# Mutating a nanobody against a PilZ domain-containing protein

Target, from a Planococcaceae PilZ domain-containing protein: MFYKRLESFRYTFGTPPEITMKIKNASGDIIIYSLLLDISPKGAKVFTEKEIEMVDEFVRLKFILNHEIIIADAKIAWKNQYEEGWLYGVDFERNPIKEMLISNEIRELKEIEMH

Starting nanobody (VHH): QVQLVESGGGMVQPGGSLRLSCAASGFTFSIYGMSWVRRAPGKGPEWVSDIKGLTGNIWYADSVKGRFTISRDNAKNTLYLQMNSLKPEDTALYYCARLVGGPRGRADHWGQGTQVTVSS

Modelled complex:
């Protein structure tokens, strides 16, 4: 099943990094900060203390997994309230080069955690 | 504002036990990794144990493996350290810390610490 191969590259952060997200709200383009909870080549889950108010579903994420700065365009796929904050699932726009980069960075992260 | 407040320290004889607590507030505790770090008199900080938020993974310094147990209660926003078979070299000021920044992460907030003294 293709989903099982993609799920083998999913990485959950025990210590989530802070990342930036560029979104459009009623006031224009703004930068917000979120926590990156997990990531795969196809998408990510992020957390914010305050609900994100946006006029559309598009977001640009900027983050570092291990070494490389990654800028990924994505769509909000779902949101759920979690405790006092909010979880968002995002689906990355297809980009085979970024998918390979993310896959390689995840592999490196898993190797670091094996000791 | 992030606050971490340690408690449960005290004086105990060698071989005794103590349970440290760290009360957390001002952030969503359950998603952050947490750590215990200690500072013995005249020495620099020494890492003791980590417990991750989402993954739940636990690591210990070799000097405490088998004797100390880290745990957390996310419903109470509290981190714990159960210390058994205490030795004089465990005497230190014990701090809890919040971890950020991925696998090579760092502590971004500490409490004021709670003193543990192990002596005859």
């Amino acid at each position: 099943m293709f989903y099982k191969r993609l799920e083998s590259f999913r990485y959950t952060f025990g210590t989530p990094p802070e990342i930036t997200m560029k979104i459009k709200n009623a006031s224009g383009d703004i930068i917000i900060y979120s926590l990156l909870l997990d990531i795969s080549p196809k998408g990510a889950k992020v957390f914010t203390e305050k609900e994100i108010e946006m006029v559309d579903e598009f977001v640009r994420l900027k983050f570092i997994l291990n070494h490389e700065i990654i800028i990924a365009d994505a769509k909000i796929a779902w949101k759920n309230q979690y405790e006092e904050g909010w979880l968002y699932g995002v689906d990355f726009e297809r980009n085979p080069i970024k998918e390979m980069l993310i896959s390689n960075e995840i592999r490196e992260l898993k190797e670091i955690e094996m000791h | 504002q992030v606050q971490l407040v340690e408690s449960g320290g005290g004086m105990v004889q060698p071989g005794g036990s103590l349970r440290l607590s760290c009360a957390a507030s001002g952030f969503t505790f359950s998603i952050y990794g947490m750590s215990w770090v200690r500072r013995a008199p005249g020495k620099g900080p020494e890492w003791v144990s980590d417990i991750k938020g989402l993954t739940g993974n636990i690591w210990y310094a070799d000097s405490v493996k088998g004797r100390f147990t880290i745990s957390r209660d996310n419903a109470k926003n509290t981190l714990y350290l159960q210390m058994n078979s205490l030795k004089p070299e465990d005497t230190a000021l014990y701090y809890c810390a919040r971890l950020v920044g991925g696998p090579r992460g760092r502590a971004d907030h500490w409490g004021q610490g709670t003193q543990v003294t192990v002596s005859s």

The target site combines a loop running from Thr12 to Pro17 with a strand surface that includes Leu35, Leu37, Phe47 and Tyr82, bordered by Glu49 and Glu83. The nanobody's CDR1 lies against the strands, while CDR2 and CDR3 meet the loop. Residues are numbered sequentially along each chain, not by an antibody scheme.

Every structure and effect on binding described here is computed rather than measured. All mutations are in the nanobody, and each variant is built on and compared with the baseline, the best design so far.

## 1. Positions 54 and 104

For glutamate in place of Leu54 and leucine in place of Arg104, the model expects binding to fall. Leu54 in CDR2 rests against target Thr12 and Leu37, whereas Arg104 in CDR3 only grazes the target. The variant cannot be placed reliably. A charge beside target Leu37 is a plausible cost, but neither mutation is tested alone.

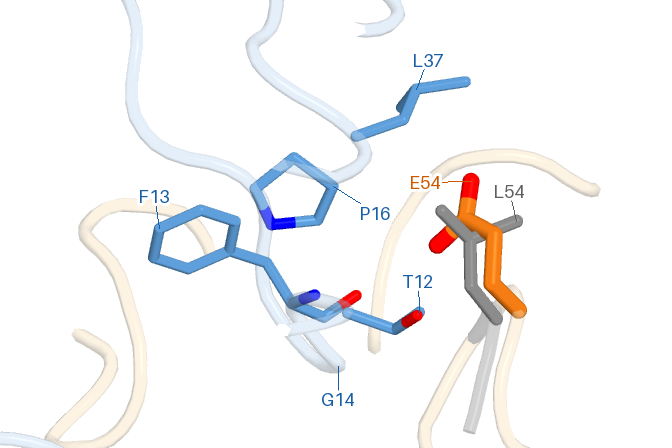
Glutamate (orange) in place of Leu54 (gray), with target Thr12, Phe13, Gly14, Pro16 and Leu37 in blue. Throughout, dashed lines are the polar contacts of just the one model drawn; the text goes by what most predictions agree on, which may be fewer bonds.

## 2. Position 32

Modelled with the target, the variant with phenylalanine in place of Tyr32 is seemingly no different as a binder. Either ring at this CDR1 position lies against target Leu35, suggesting that the hydroxyl adds little. Nanobody Thr28 loses a hydrogen bond to target Glu49 without evident cost.

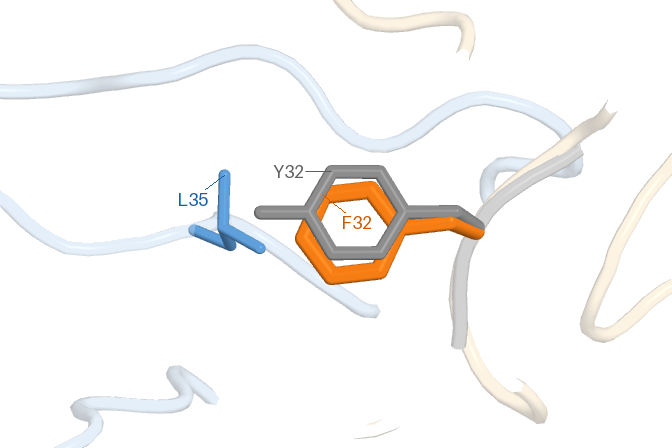
Phenylalanine in place of Tyr32, beside target Leu35.

## 3. Position 105

Introduced into CDR3, isoleucine in place of Gly105 is a predicted improvement for binding. The glycine has no steady contact, while isoleucine settles against target Thr15. The backbone hydrogen bond to that threonine passes from nanobody Gly102 to Gly101, and nanobody Pro103 trades target Phe13 for Ile64. Both the added packing and the rearranged loop may contribute. This variant becomes the baseline.

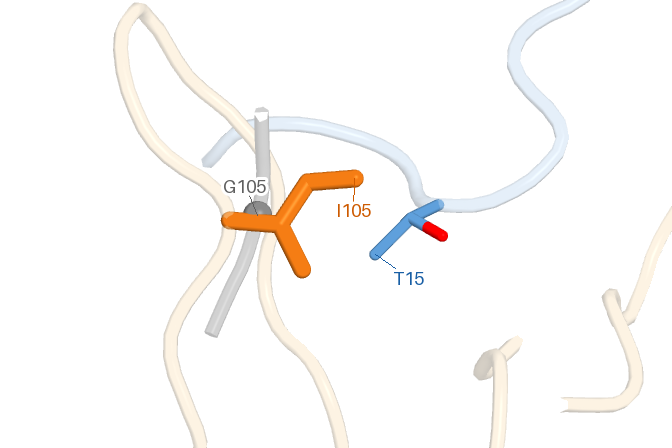
Isoleucine in place of Gly105, beside target Thr15.

## 4. Positions 32 and 53

Per the model, valine in place of Tyr32 with phenylalanine in place of Gly53 probably lowers affinity. Phe53 keeps the backbone hydrogen bond to target Gly14 and adds packing against Gly14 and Pro16. However, Val32 hardly reaches target Leu35, and nanobody Leu54 and Thr55 lose their packing against target Leu37 and Gly14, respectively. These losses may outweigh the new ring's contribution.

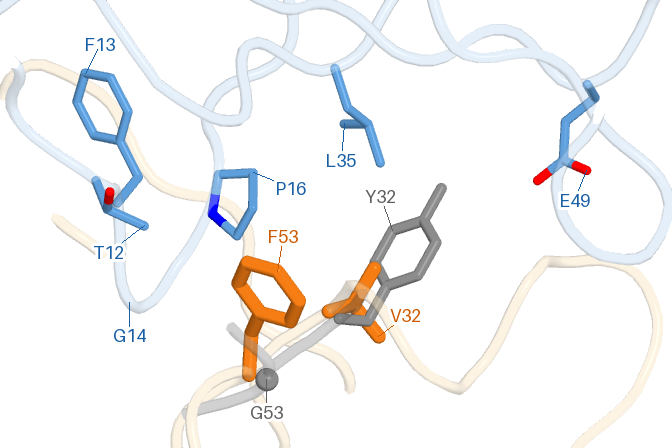
Phenylalanine in place of Gly53 and valine in place of Tyr32, with target Gly14, Pro16 and Leu35.

## 5. Position 100

For isoleucine in place of Val100, the model expects binding to hold. This CDR3 valine only brushes target Thr15, Pro16 and Glu18. Isoleucine also reaches target Leu35, apparently too lightly to matter here.

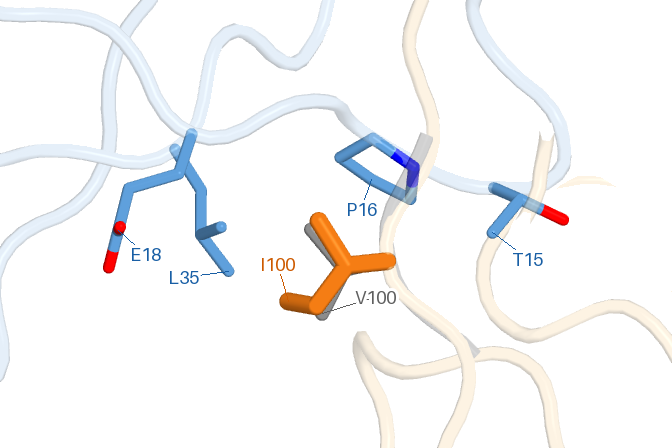
Isoleucine in place of Val100, near target Thr15, Pro16, Glu18 and Leu35.

## 6. Position 55

With leucine in place of Thr55, the modelled nanobody seems to bind about as well as the baseline. The CDR2 leucine keeps the contact with target Gly14 and gains one with Thr12, but nanobody Leu54 loses its own contact with that threonine. The exchange may simply cancel out.

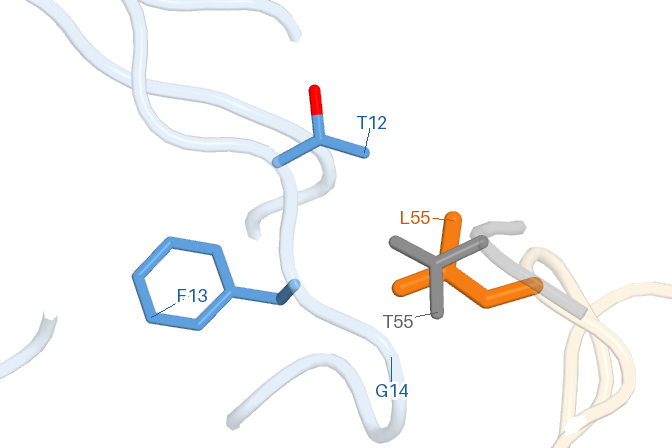
Leucine in place of Thr55, near target Thr12, Phe13 and Gly14.

## 7. Positions 32 and 105

Introduced together, phenylalanine in place of Tyr32 and leucine in place of Ile105 are a predicted setback. The positions still meet target Leu35 and Thr15, respectively, so the contacts do not explain the result. Since Phe32 alone is neutral in variant 2, isoleucine's branching may fit position 105 better, though that comparison involves an earlier baseline.

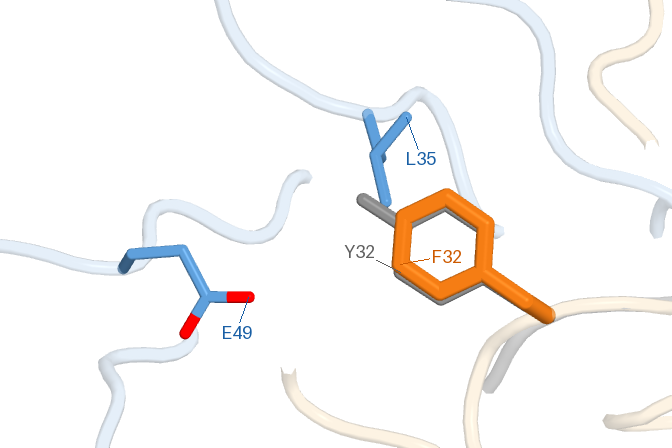
Phenylalanine in place of Tyr32, with target Leu35 and Glu49.

## 8. Position 52

Per the model, tyrosine in place of Lys52 probably does not alter affinity. The CDR2 lysine lies against target Gly14 and hydrogen-bonds to Thr15. Tyrosine packs against both but gives up the bond, which looks like an even trade.

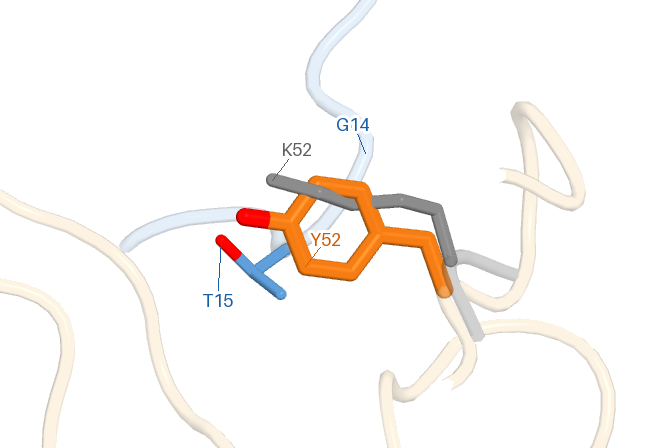
Tyrosine in place of Lys52, beside target Gly14 and Thr15.

## 9. Position 101

For leucine in place of Gly101, the model expects binding to fall sharply. This CDR3 glycine forms backbone hydrogen bonds with target Thr15 and Pro16, and the variant has no dependable binding geometry. Backbones this close may leave no room for a side chain.

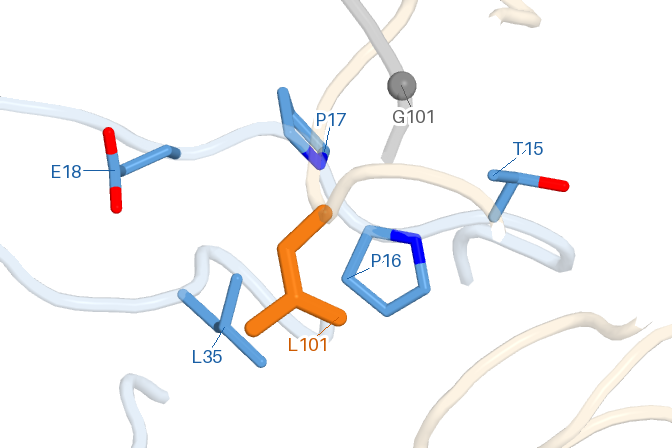
Leucine in place of Gly101, overlaid on the baseline pose, with target Thr15 to Glu18 and Leu35.

## 10. Position 103

The variant with leucine in place of Pro103 is seemingly a weaker binder in the modelled complex. Proline sits against target Ile64, while leucine meets target Asn66, Leu109 and Ile112. Nanobody Gly101 also loses its backbone bond to target Thr15. Proline's rigid ring may hold CDR3 in a shape worth more than the new packing.

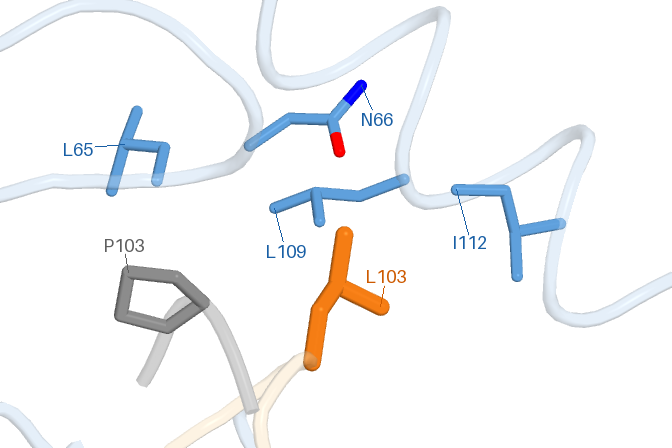
Leucine in place of Pro103, with the baseline overlaid on the new pose, near target Leu65, Asn66, Leu109 and Ile112.

## 11. Positions 32 and 33

Introduced into CDR1, isoleucine in place of Tyr32 with serine in place of Gly33 is predicted to be neutral. Where glycine only skims target Gly14, serine hydrogen-bonds to that residue's backbone, and both bonds to and packs against target Thr15. Meanwhile Ile32 nearly loses target Leu35, and nanobody Gly53 and Gly101 give up their backbone bonds to target Gly14 and Thr15. Gains and losses may balance, and neither mutation is kept.

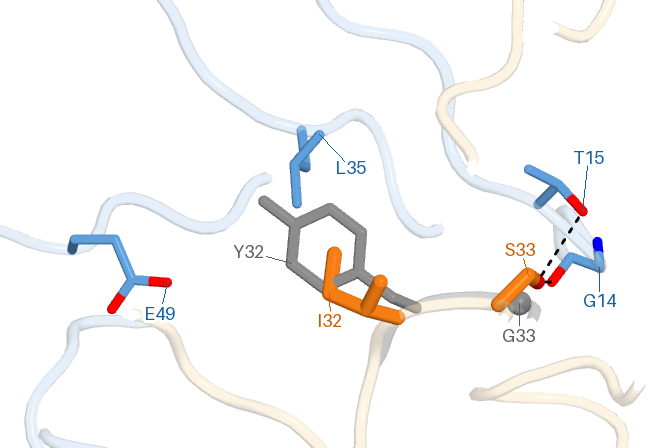
Serine in place of Gly33 and isoleucine in place of Tyr32, with target Gly14, Thr15, Leu35 and Glu49.

## 12. Positions 27 and 57

Per the model, isoleucine in place of Phe27 with proline in place of Asn57 probably lowers affinity a great deal. Both original residues are peripheral, Phe27 in CDR1 near target Glu49 and Asn57 in CDR2 near target Glu113. Yet nanobody Leu54 and Thr55 lose their packing against target Thr12 and Gly14, even as nanobody Tyr32 gains a hydrogen bond to target Glu49. Either mutation might distort its loop.

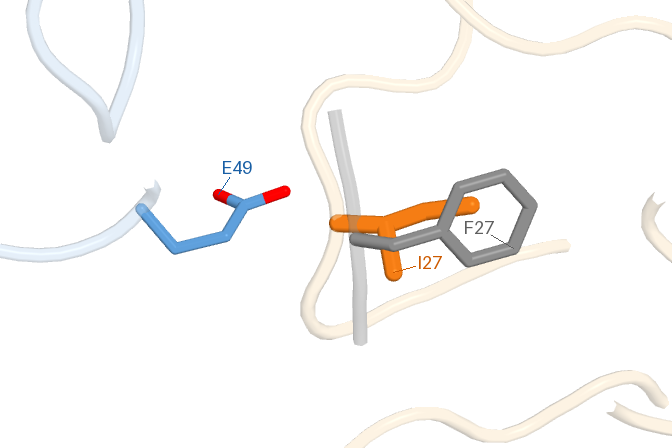
Isoleucine in place of Phe27, near target Glu49.

## 13. Positions 101 and 102

For aspartate in place of Gly101 and methionine in place of Gly102, the model expects a steep drop in binding. Gly101 pairs with the target backbone, while Gly102 lightly touches target Pro17 and Leu65. No trustworthy complex emerges. Losing Gly101 could be enough, as in variant 9, so the methionine's effect is unknown.

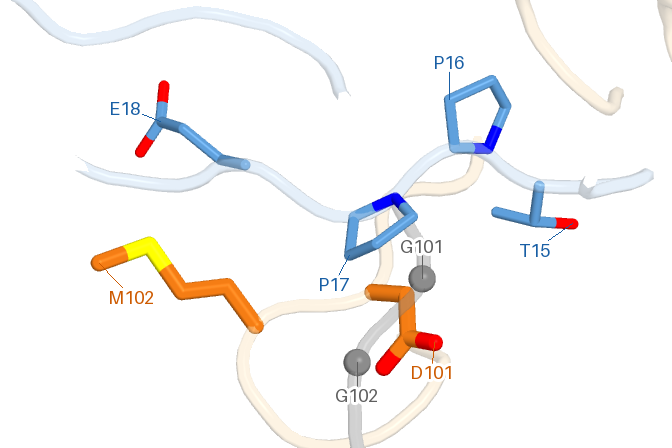
Aspartate in place of Gly101 and methionine in place of Gly102, with target Thr15 to Glu18.

## 14. Positions 55 and 103

With aspartate in place of Thr55 and serine in place of Pro103, the modelled variant seems a weaker binder. Asp55 keeps only faint contact with target Gly14. Ser103 exchanges packing against target Ile64 for a hydrogen bond to the backbone of target Leu65, and the bond to target Thr15 returns from nanobody Gly101 to Gly102. CDR3 may again miss its proline, although the aspartate could share responsibility.

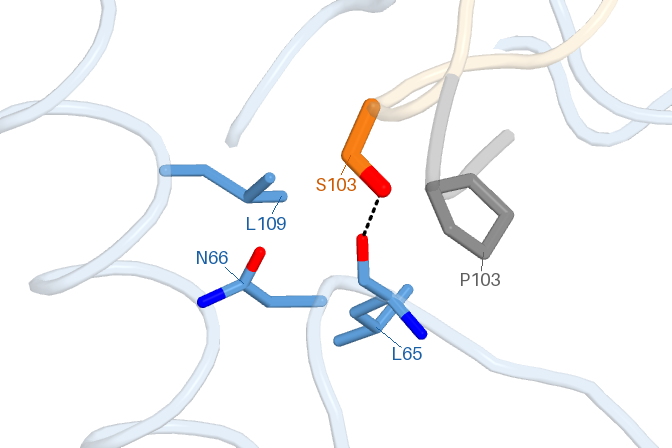
Serine in place of Pro103, with the baseline overlaid on the new pose, near target Leu65, Asn66 and Leu109.

## 15. Positions 28 and 100

Introduced together, tryptophan in place of Thr28 and serine in place of Val100 are a large predicted setback. Thr28 in CDR1 nestles against target Phe47, Tyr82 and Glu83 and hydrogen-bonds to target Glu49 through both backbone and side chain. Val100 has only glancing contacts. The variant's placement is uncertain, but a bulky indole in the threonine's snug site seems the likelier cause.

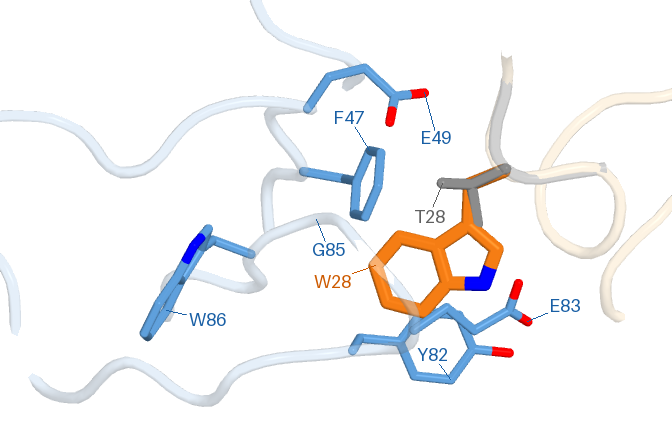
Tryptophan in place of Thr28, overlaid on the baseline pose, with target Phe47, Glu49, Tyr82 and Glu83.

## 16. Position 101

Per the model, serine in place of Gly101 probably weakens binding severely. No reliable pose remains to show the backbone bonds to target Thr15 and Pro16. A small polar residue thus fares like leucine and aspartate, suggesting that the position needs glycine's minimal size or the backbone angles it allows.

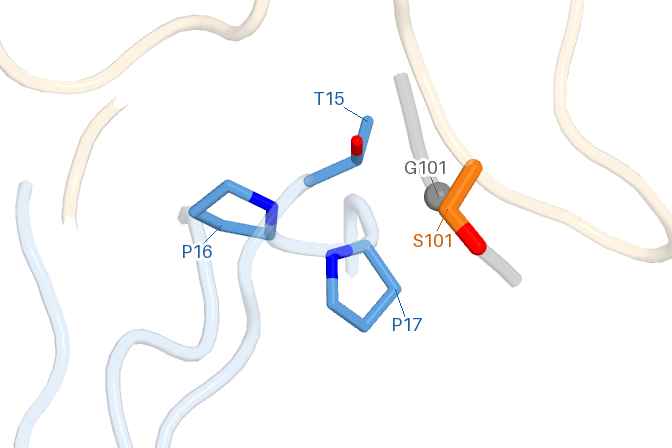
Serine in place of Gly101, near target Thr15, Pro16 and Pro17.

## 17. Positions 33 and 52

For serine in place of Gly33 and tyrosine in place of Lys52, the model expects binding to rise. Ser33 again hydrogen-bonds to target Gly14 and Thr15, while nanobody Gly53 and Gly101 lose their bonds to those residues. Tyr52 rests against target Gly14 without lysine's bond to Thr15.

Tyr52 alone is neutral in variant 8, which points to the serine or to the pairing. Unlike variant 11, this design also retains nanobody Tyr32. Both mutations join the baseline.

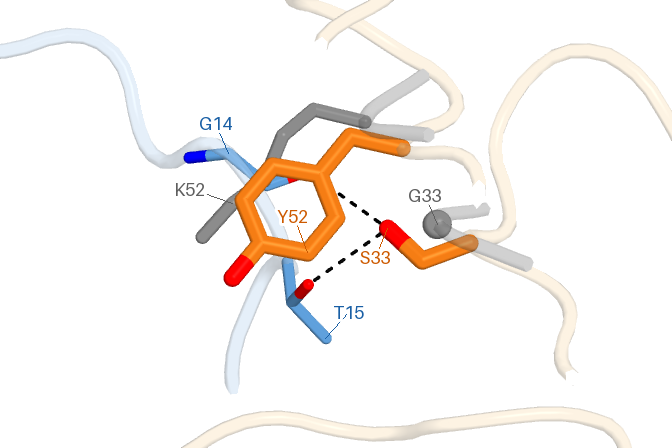
Tyrosine in place of Lys52 and serine in place of Gly33, beside target Gly14 and Thr15.

## 18. Positions 55 and 100

Modelled with the target, the variant with leucine in place of Thr55 and isoleucine in place of Val100 is seemingly a stronger binder. In this baseline Thr55 only grazes target Phe13 and Gly14, and leucine restores firm contact with Gly14. Ile100 extends valine's light contacts to target Pro17, Glu18 and Leu35. Each mutation is neutral alone on an earlier baseline, so the gain may depend on their combination or on the changed surroundings. Both are kept.

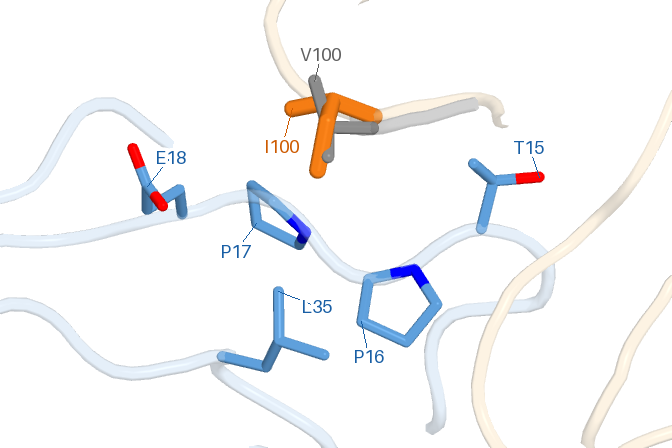
Isoleucine in place of Val100, near target Thr15 to Glu18 and Leu35.

## The resulting design

Variant 18 is the best design overall and is predicted to bind far better than the starting nanobody, with a confidently modelled interface. Its new residues are Ser33, Tyr52, Leu55, Ile100 and Ile105.

Final nanobody: QVQLVESGGGMVQPGGSLRLSCAASGFTFSIYSMSWVRRAPGKGPEWVSDIYGLLGNIWYADSVKGRFTISRDNAKNTLYLQMNSLKPEDTALYYCARLIGGPRIRADHWGQGTQVTVSS

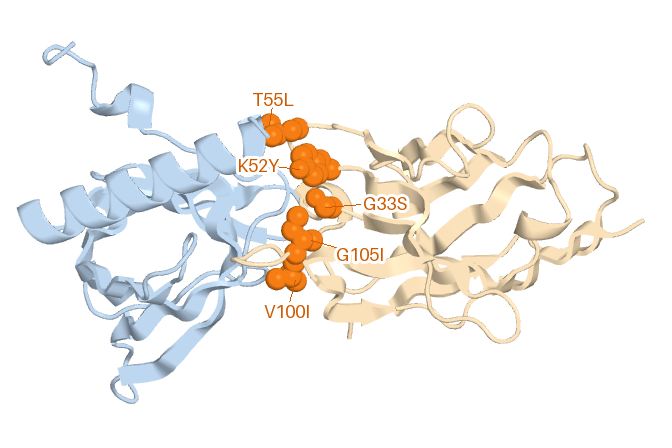
The whole final complex, with the target pale blue, the nanobody pale orange and side chains that differ from the start as orange spheres.

## What the target wants from a binder

On the strand surface, the predictions favor keeping the starting CDR1 contacts. Small, polar Thr28 fits against target Phe47, Tyr82 and Glu83 and bonds to target Glu49, supported by nanobody Ser30 and Ile31, which are never varied. An aromatic ring at nanobody position 32 covers target Leu35 better than valine or isoleucine does, and nanobody Leu54 supplies a nonpolar partner for target Leu37.

Along target Gly14 to Pro16, the predictions favor small residues that hydrogen-bond at close range, surrounded by larger ones that pack. In the nanobody, that means glycine at 101, serine at 33 together with tyrosine at 52, and isoleucine at 105. Proline at 103 appears to support this arrangement, and leucine at 55 with isoleucine at 100 adds to it once the others are present.

The predictions argue most clearly against replacing nanobody Gly101, and also against giving up Pro103. On the less certain evidence of paired mutations, they disfavor bulk at 28 or 53, acidic residues at 54 or 55, and isoleucine at 27 combined with proline at 57.